The target was a DUF4440 domain-containing protein from Actinomycetes.

Target sequence (possibly a single domain): MSGSDLDLAVEHYHQALDAFVMGDAAPQKKMFSTRDDVTLANPLGPPARGRSEVEKTMDRAVSLLREGEPTRFERISAYAGPDLGYIVEIERTRAKVTTIFRLEDEGWKVIHRHADPITSPRPIETVVQT

Starting nanobody, numbered sequentially: QVQLQESGGGLVQAGGSLRLSCAASGGTSDIEISGWFRQAPGKEREFVAASEWSGSRTYYADSVRGRFTISRDNAKNTVYLEMNSLKPEDTAVYYCAANTYFVPESLLPENLQFWGQGTQVTVSS

Co-folded model of the target and the binder:
């Protein structure tokens, strides 16, 4: 399995994210694996665990995003193994995102998306105290 | 840390107009999206409108589209909600909210980093 196969899956994933911000979750749901070991880690709160919770989170979010602008992607790094790969990207508005793909019977599928805000460094004491 | 302060709420007759303001302070250069939510008594907090800070894209709930306009004044670090053709069902506490990032899930209430204290809007029939 070549890295070019993962690159095509990443292109489809980006198109799915663009559809998502315009209010259509179907392509994103197809990019995610249907197995129960999928996870979605939003910047705040606990991660969604399993296909059902991931889909529910997608459905809630997509209901708010009827006319979103296409997402911009800056590739930071990527790795393509024979049956597992990942990308690390900056999504256009100050988020760093790791997406992990697994090769399944139907092709490369997303099994984990982890998004964090890009923030200014702060002293450790400030982070612990509210 | 970003702090948000709403103003401009009040009592208005149906069909009237009102302008809400949300002034941001503390670390405002990091804001990527800001907007408005509202909560009527006995209901869940719901999305109203949002504006991207670095882009021109705006987002509106279907119930307010065409009647409400969100805008931003970069010099004052302030976001505005111009509310026209007000209806009694618009009665609610309106909250300003903001994030330093935008991903598809950013407008879910549990993913909003910063909130104001709220301002009451009451629309009489």
């Amino acid at each position: 399995m070549s890295g070019s196969d993962l690159d095509l899956a990443v292109e489809h994933y980006h198109q799915a994210l663009d559809a998502f911000v315009m209010g259509d979750a179907a392509p994103q749901k197809k990019m995610f694996s249907t197995r129960d070991d999928v996870t979605l880690a939003n910047p705040l709160g606990p991660p969604a665990r399993g296909r059902s919770e991931v889909e529910k989170t997608m459905d809630r979010a997509v209901s708010l995003l009827r006319e979103g602008e296409p997402t911009r992607f800056e590739r930071i790094s990527a790795y393509a193994g024979p049956d597992l790969g990942y990308i690390v990207e900056i999504e256009r508005t100050r988020a760093k995102v790791t997406t992990i793909f697994r090769l399944e019977d139907e092709g490369w599928k997303v099994i984990h998306r982890h998004a964090d805000p890009i923030t200014s460094p702060r002293p450790i004491e400030t982070v612990v105290q509210t | 840390q970003v702090q948000l302060q709403e103003s401009g709420g009040g009592l208005v007759q149906a069909g009237g107009s009102l302008r809400l303001s949300c002034a941001a302070s503390g670390g405002t250069s990091d804001i990527e999206i800001s907007g408005w939510f509202r909560q009527a008594p006995g209901k869940e907090r719901e999305f109203v409108a949002a504006s991207e800070w670095s882009g021109s894209r705006t987002y509106y709930a279907d119930s307010v589209r065409g009647r409400f306009t969100i805008s931003r004044d970069n010099a004052k670090n302030t976001v505005y909600l111009e509310m026209n053709s007000l209806k009694p069902e618009d009665t609610a506490v309106y909250y300003c909210a903001a994030n330093t990032y935008f991903v598809p899930e950013s407008l879910l209430p549990e993913n909003l980093q910063f909130w104001g204290q709220g301002t009451q809007v009451t629309v009489s029939s």

All structures and binding effects described here were computed, not measured.

## Variant 1: V103I

Binder V103, in CDR3, only grazed target P43, E91, A95, R113 and A115. V103I left the nanobody a stronger predicted binder and became the template, the design on which the next mutations were made. Isoleucine rested against A115 on a target strand, suggesting that its extra methylene filled space that valine had left open.

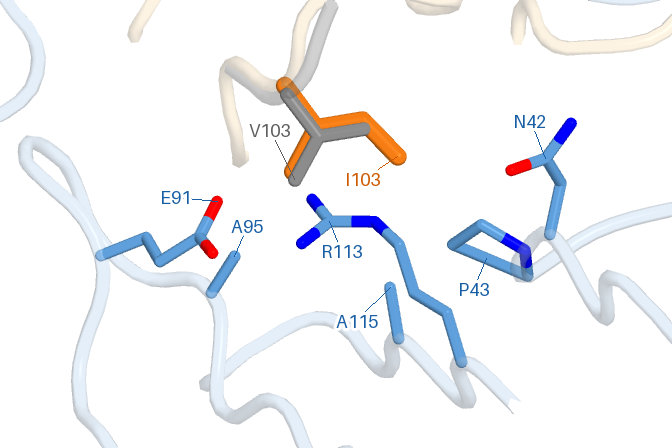
V103I near target N42, P43 and A115, with the old side chain gray, the new one orange and target residues blue. In every panel, a dashed line is a polar contact in that particular model; the text counts only contacts that most of the models share.

## Variant 2: L108Y

Binder L108, in CDR3, lay against R60 and A61 on a target helix. Carrying L108Y, the nanobody was predicted to bind far more weakly than the template, which was retained. The variant could not be placed reliably on the target, so its contacts were unknown. Tyrosine may have been too bulky for this helix face.

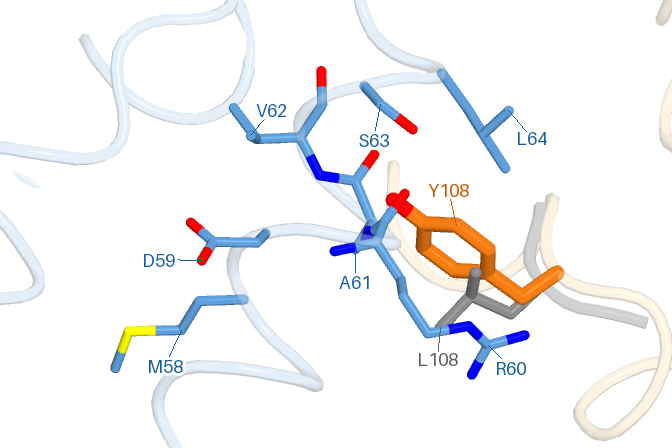
L108Y, overlaid on the earlier design's pose, near target R60, A61 and L64.

## Variant 3: S54N, S56N, Y59M, L107F

In binder CDR2, S54 had no stable partner, S56 brushed target E69, and Y59 lay against target L65. In CDR3, L107 contacted target L64. The four mutations made no appreciable difference to predicted binding and were not kept. F107 reached both target leucines, while N54, N56 and M59 made no lasting contact. A gain in CDR3 may have offset a loss in CDR2.

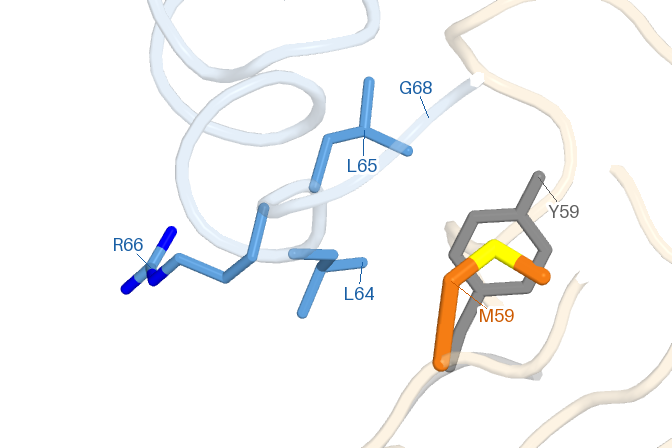
Y59M near target L64, L65, R66 and G68.

## Variant 4: D30P, S54E, R57S, N111M

Binder D30 (CDR1) formed a salt bridge with target R94 and a hydrogen bond to S120. In CDR2, S54 was unengaged and R57 paired with target E69, while N111 (CDR3) skimmed target N42 and L44. With these mutations, predicted binding improved, and the variant became the template.

P30 leaned on R94, S57 hydrogen-bonded to the E69 backbone, and M111 settled against N42 and L44. E54 had no stable partner, and binder Y59 gained contact with target G68. Closer packing plausibly outweighed the lost salt bridges, although no single mutation could be credited.

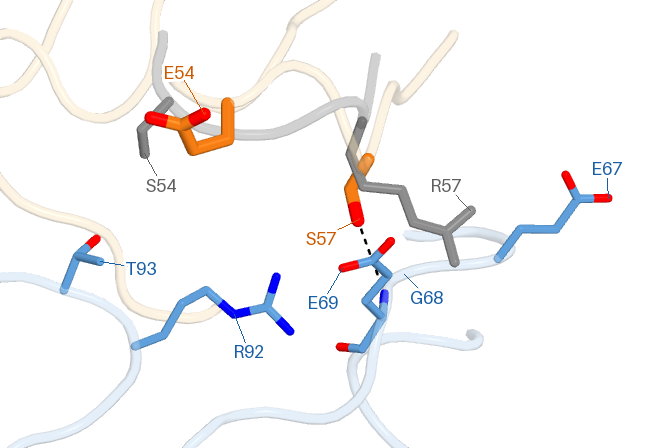
R57S and S54E near target E67, G68, E69, R92 and T93.

## Variant 5: Y59F

Binder Y59, in CDR2, rested on target loop residues L65 and G68. Y59F left an equally good binder by prediction, and tyrosine was retained. Phenylalanine preserved both contacts, implying that the hydroxyl contributed little.

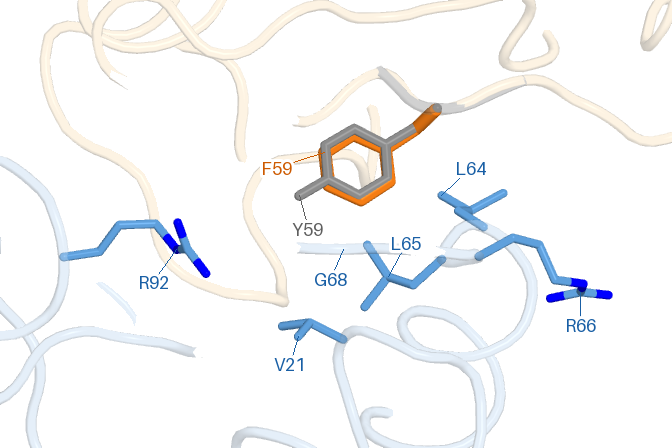
Y59F near target L64, L65, R66 and G68.

## Variant 6: T28P, E52G, S57K, Y59F

Binder T28 (CDR1) lightly touched target S120. In CDR2, E52 formed a salt bridge with target R92, S57 bonded to the E69 backbone, and Y59 covered L65 and G68. Carrying all four mutations, the nanobody was predicted to be a weaker binder than the template, and the set was dropped.

P28 and G52 had no persistent contacts, K57 merely lay against E69, and F59 kept tyrosine's partners. Since Y59F alone had been neutral, the lost polar interactions at positions 52 and 57 were the likelier causes.

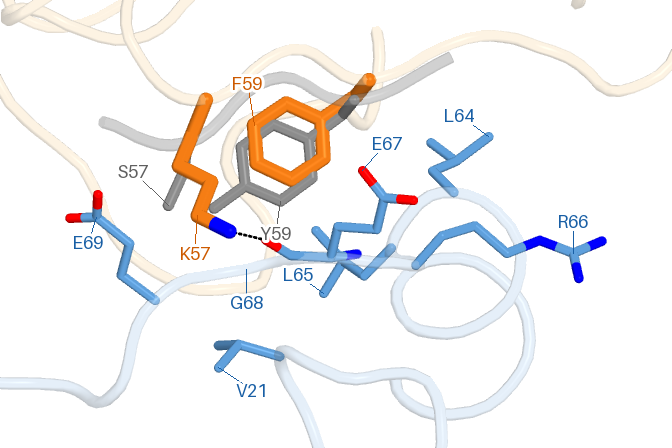
Y59F and S57K near target L65, E67, G68 and E69.

## Variant 7: P104I

Binder P104, in CDR3, sat against the target's helical F20 and V21. P104I made predicted binding weaker and was discarded. Isoleucine retained F20 but lost V21. Proline's compact ring probably fitted this hydrophobic patch better and may also have stiffened the loop.

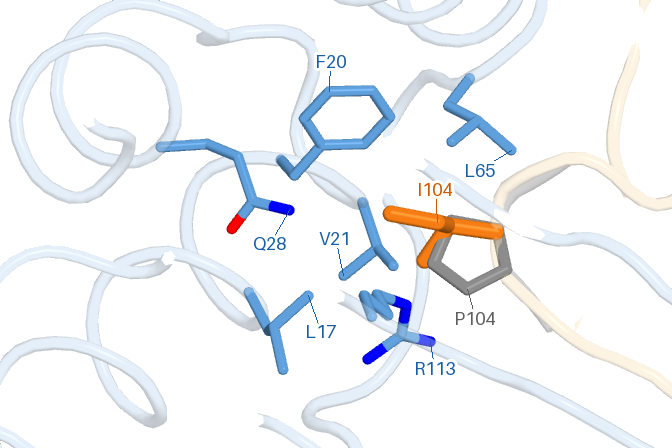
P104I near target L17, F20 and V21.

## Variant 8: F102L

Binder F102, in CDR3, lay against target R92. With F102L, modelled binding weakened, so phenylalanine stayed. L102 showed a backbone-to-backbone hydrogen bond with target T93, as F102 had in the starting design, but no packing against R92. A flat aromatic ring may have suited the arginine better than a branched aliphatic chain.

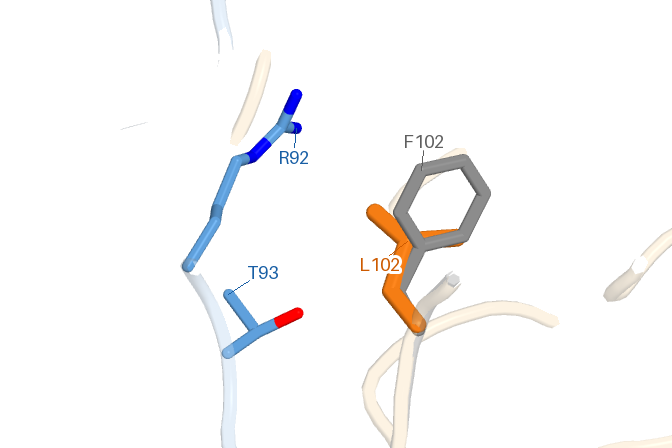
F102L beside target R92 and T93.

## Variant 9: G55V

Binder G55, in CDR2, had no consistent contact with the target. G55V left the nanobody a stronger predicted binder and was adopted into the template. Valine lay against target E69, probably covering the nonpolar stem of the glutamate, which glycine had no side chain to reach.

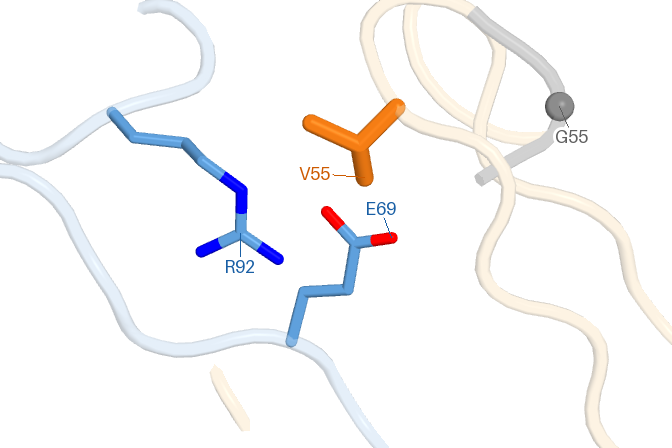
G55V near target E69 and R92, with the old binder overlaid on the new pose.

## Variant 10: S56A

Binder S56, in CDR2, hydrogen-bonded to target E69. Carrying S56A, the nanobody was predicted to bind much as the template did, and serine was kept. Alanine lost the bond and found no other partner. The bond apparently added little, perhaps because water could replace it.

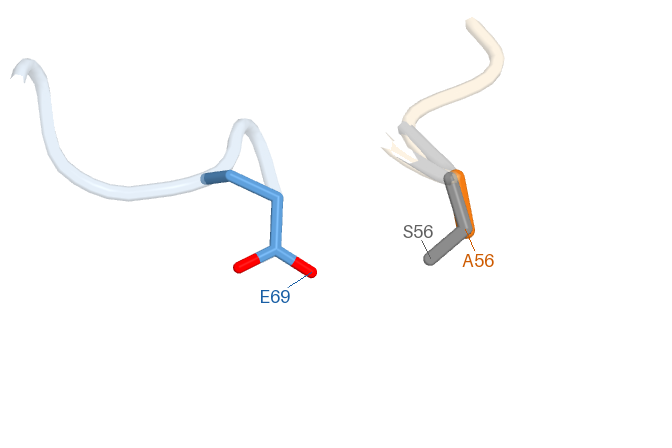
S56A beside target E69.

## Variant 11: S57N

Binder S57, in CDR2, hydrogen-bonded to the backbone of target E69. S57N made computed binding weaker and was not carried forward. Asparagine touched E69 without forming that bond. Binder E32 gained a hydrogen bond to target T93 and binder E105 reached target A61, but binder L107 lost target L65. As lysine had also missed the bond, serine's short reach seemed best matched to this stretch of backbone.

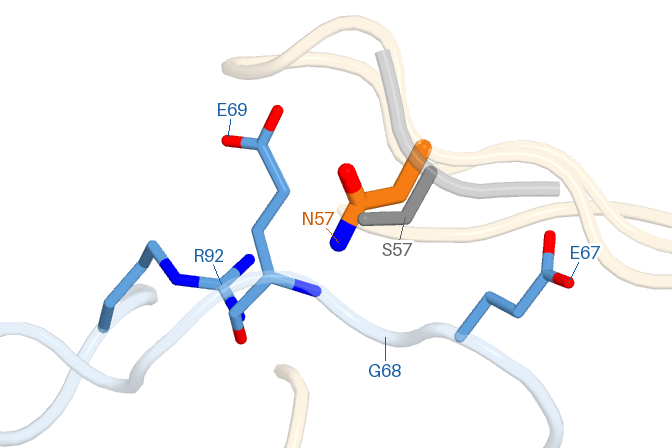
S57N near target E67, G68, E69 and R92.

## Variant 12: Q113E

Binder Q113, in CDR3, made only glancing contact with target L44 and P117. With Q113E, predicted binding held steady, and the template was unchanged. Glutamate still brushed L44, consistent with a peripheral position that tolerated added charge.

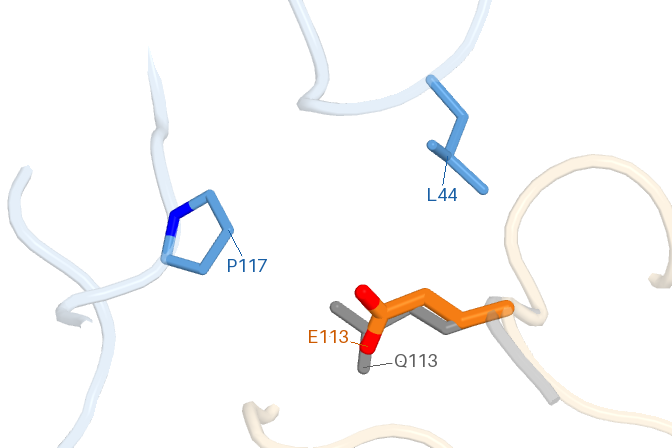
Q113E near target L44 and P117.

## Variant 13: L108A

Binder L108, in CDR3, covered R60 and A61 on the target helix. L108A left a far weaker predicted binder and was set aside. Alanine reached only R60, and the surrounding contacts shifted. Binder E105 gained target A61 and a salt bridge with R113, and binder E110 leaned on target R60. However, binder T100 lost its backbone hydrogen bond to target R94, and binder I103 lost target N42.

Both a larger and a smaller residue had now fared much worse, suggesting that leucine's size and shape anchored CDR3 on the helix.

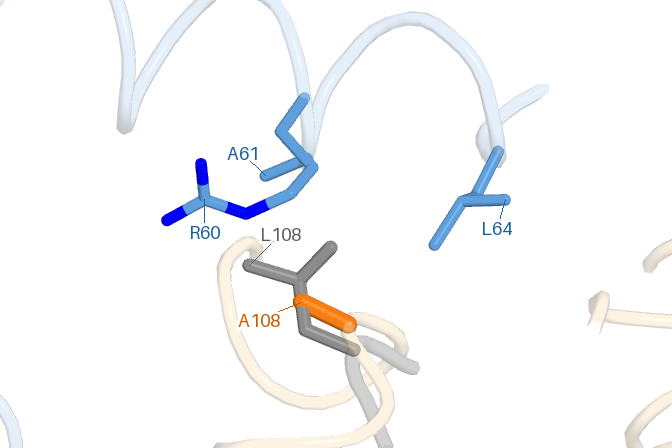
L108A near target R60, A61 and L64.

## Variant 14: E32G

Binder E32, in CDR1, lay against target T93 and R94 and formed a salt bridge with the latter. Carrying E32G, the nanobody was predicted to be a stronger binder than the template and replaced it.

Glycine scarcely contacted either residue. Instead, target R94 gained a hydrogen bond with the backbone of binder I31 and a salt bridge with binder E54, while losing a hydrogen bond with binder S29. Removing the glutamate probably gave R94 room to settle between CDR1 and CDR2.

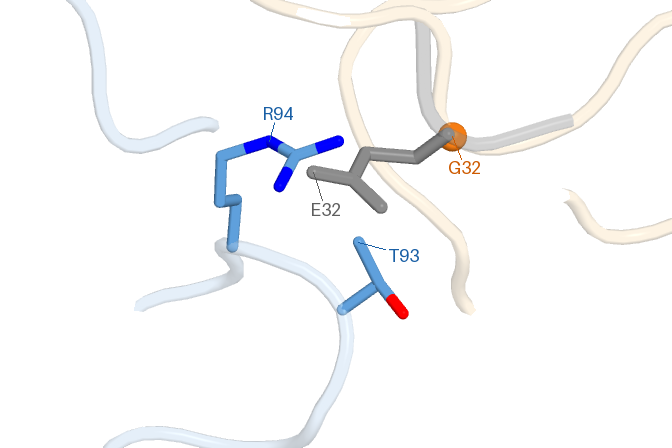
E32G beside target T93 and R94.

## Variant 15: P30D, G32E, S57N, M111N

In binder CDR1, P30 rested on target R94 and bonded to it through the backbone, while G32 grazed T93 and R94. Binder S57 (CDR2) bonded to the target's E69 backbone, and binder M111 (CDR3) covered target N42 and L44. Together, the mutations made predicted binding far weaker, and none was kept.

E32 regained its salt bridge with R94 and hydrogen-bonded to T93, but D30 and N111 made only faint contacts and N57 lacked serine's bond. Target R92 gained binder E52 and F102 but lost V55, and the bonds from binder I31 to R94 and S56 to E69 disappeared. Variants 11 and 14 implicated N57 and E32, while the contributions of D30 and N111 remained unresolved.

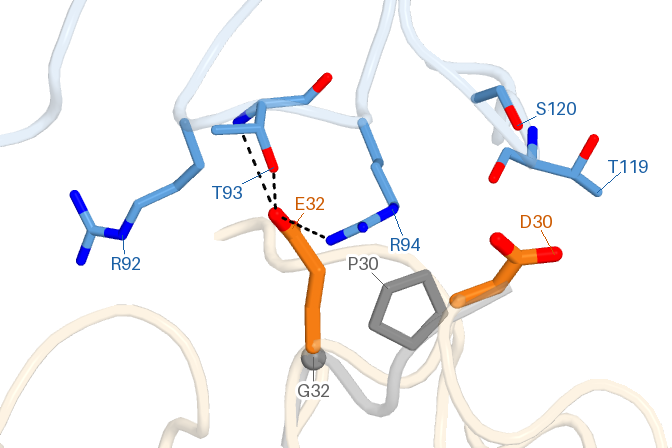
G32E and P30D near target T93, R94 and S120.

## Final design and target preferences

The best design was variant 14, carrying D30P, E32G, S54E, G55V, R57S, V103I and N111M. It was predicted to bind far better than the starting nanobody, with a confidently modelled interface.

Final sequence: QVQLQESGGGLVQAGGSLRLSCAASGGTSPIGISGWFRQAPGKEREFVAASEWEVSSTYYADSVRGRFTISRDNAKNTVYLEMNSLKPEDTAVYYCAANTYFIPESLLPEMLQFWGQGTQVTVSS

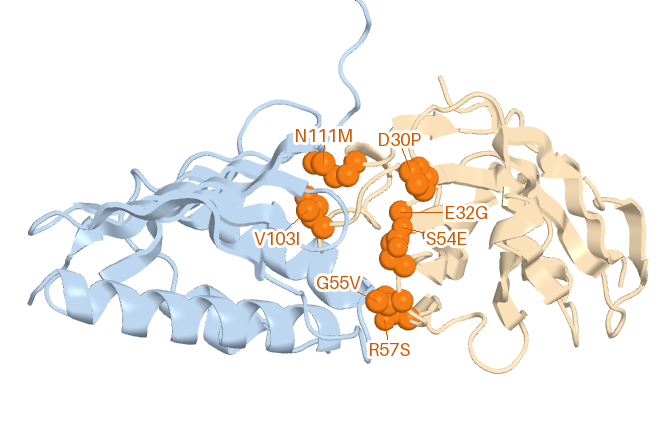
The final complex, with the target pale blue, the binder pale orange and side chains differing from the start as orange spheres.

The predictions favored closely fitted hydrophobic residues in binder CDR3: leucine at 108 against target R60 and A61, proline at 104 against F20 and V21, isoleucine at 103 against N42, P43 and A115, and phenylalanine at 102 beside T93. Methionine at 111, over target N42 and L44, was supported only in combination with other mutations.

Around target E69, they favored valine at binder position 55 and serine at 57, whereas the hydroxyls of binder S56 and Y59 appeared dispensable. Around target R94, they favored glycine at binder position 32, with backbone hydrogen bonds from P30, I31 and T100 and a salt bridge from E54.

The choices to avoid, by prediction, were a much larger or smaller side chain at binder position 108, leucine at 102, isoleucine at 104, asparagine at 57, and glutamate at 32, despite the salt bridge it offered.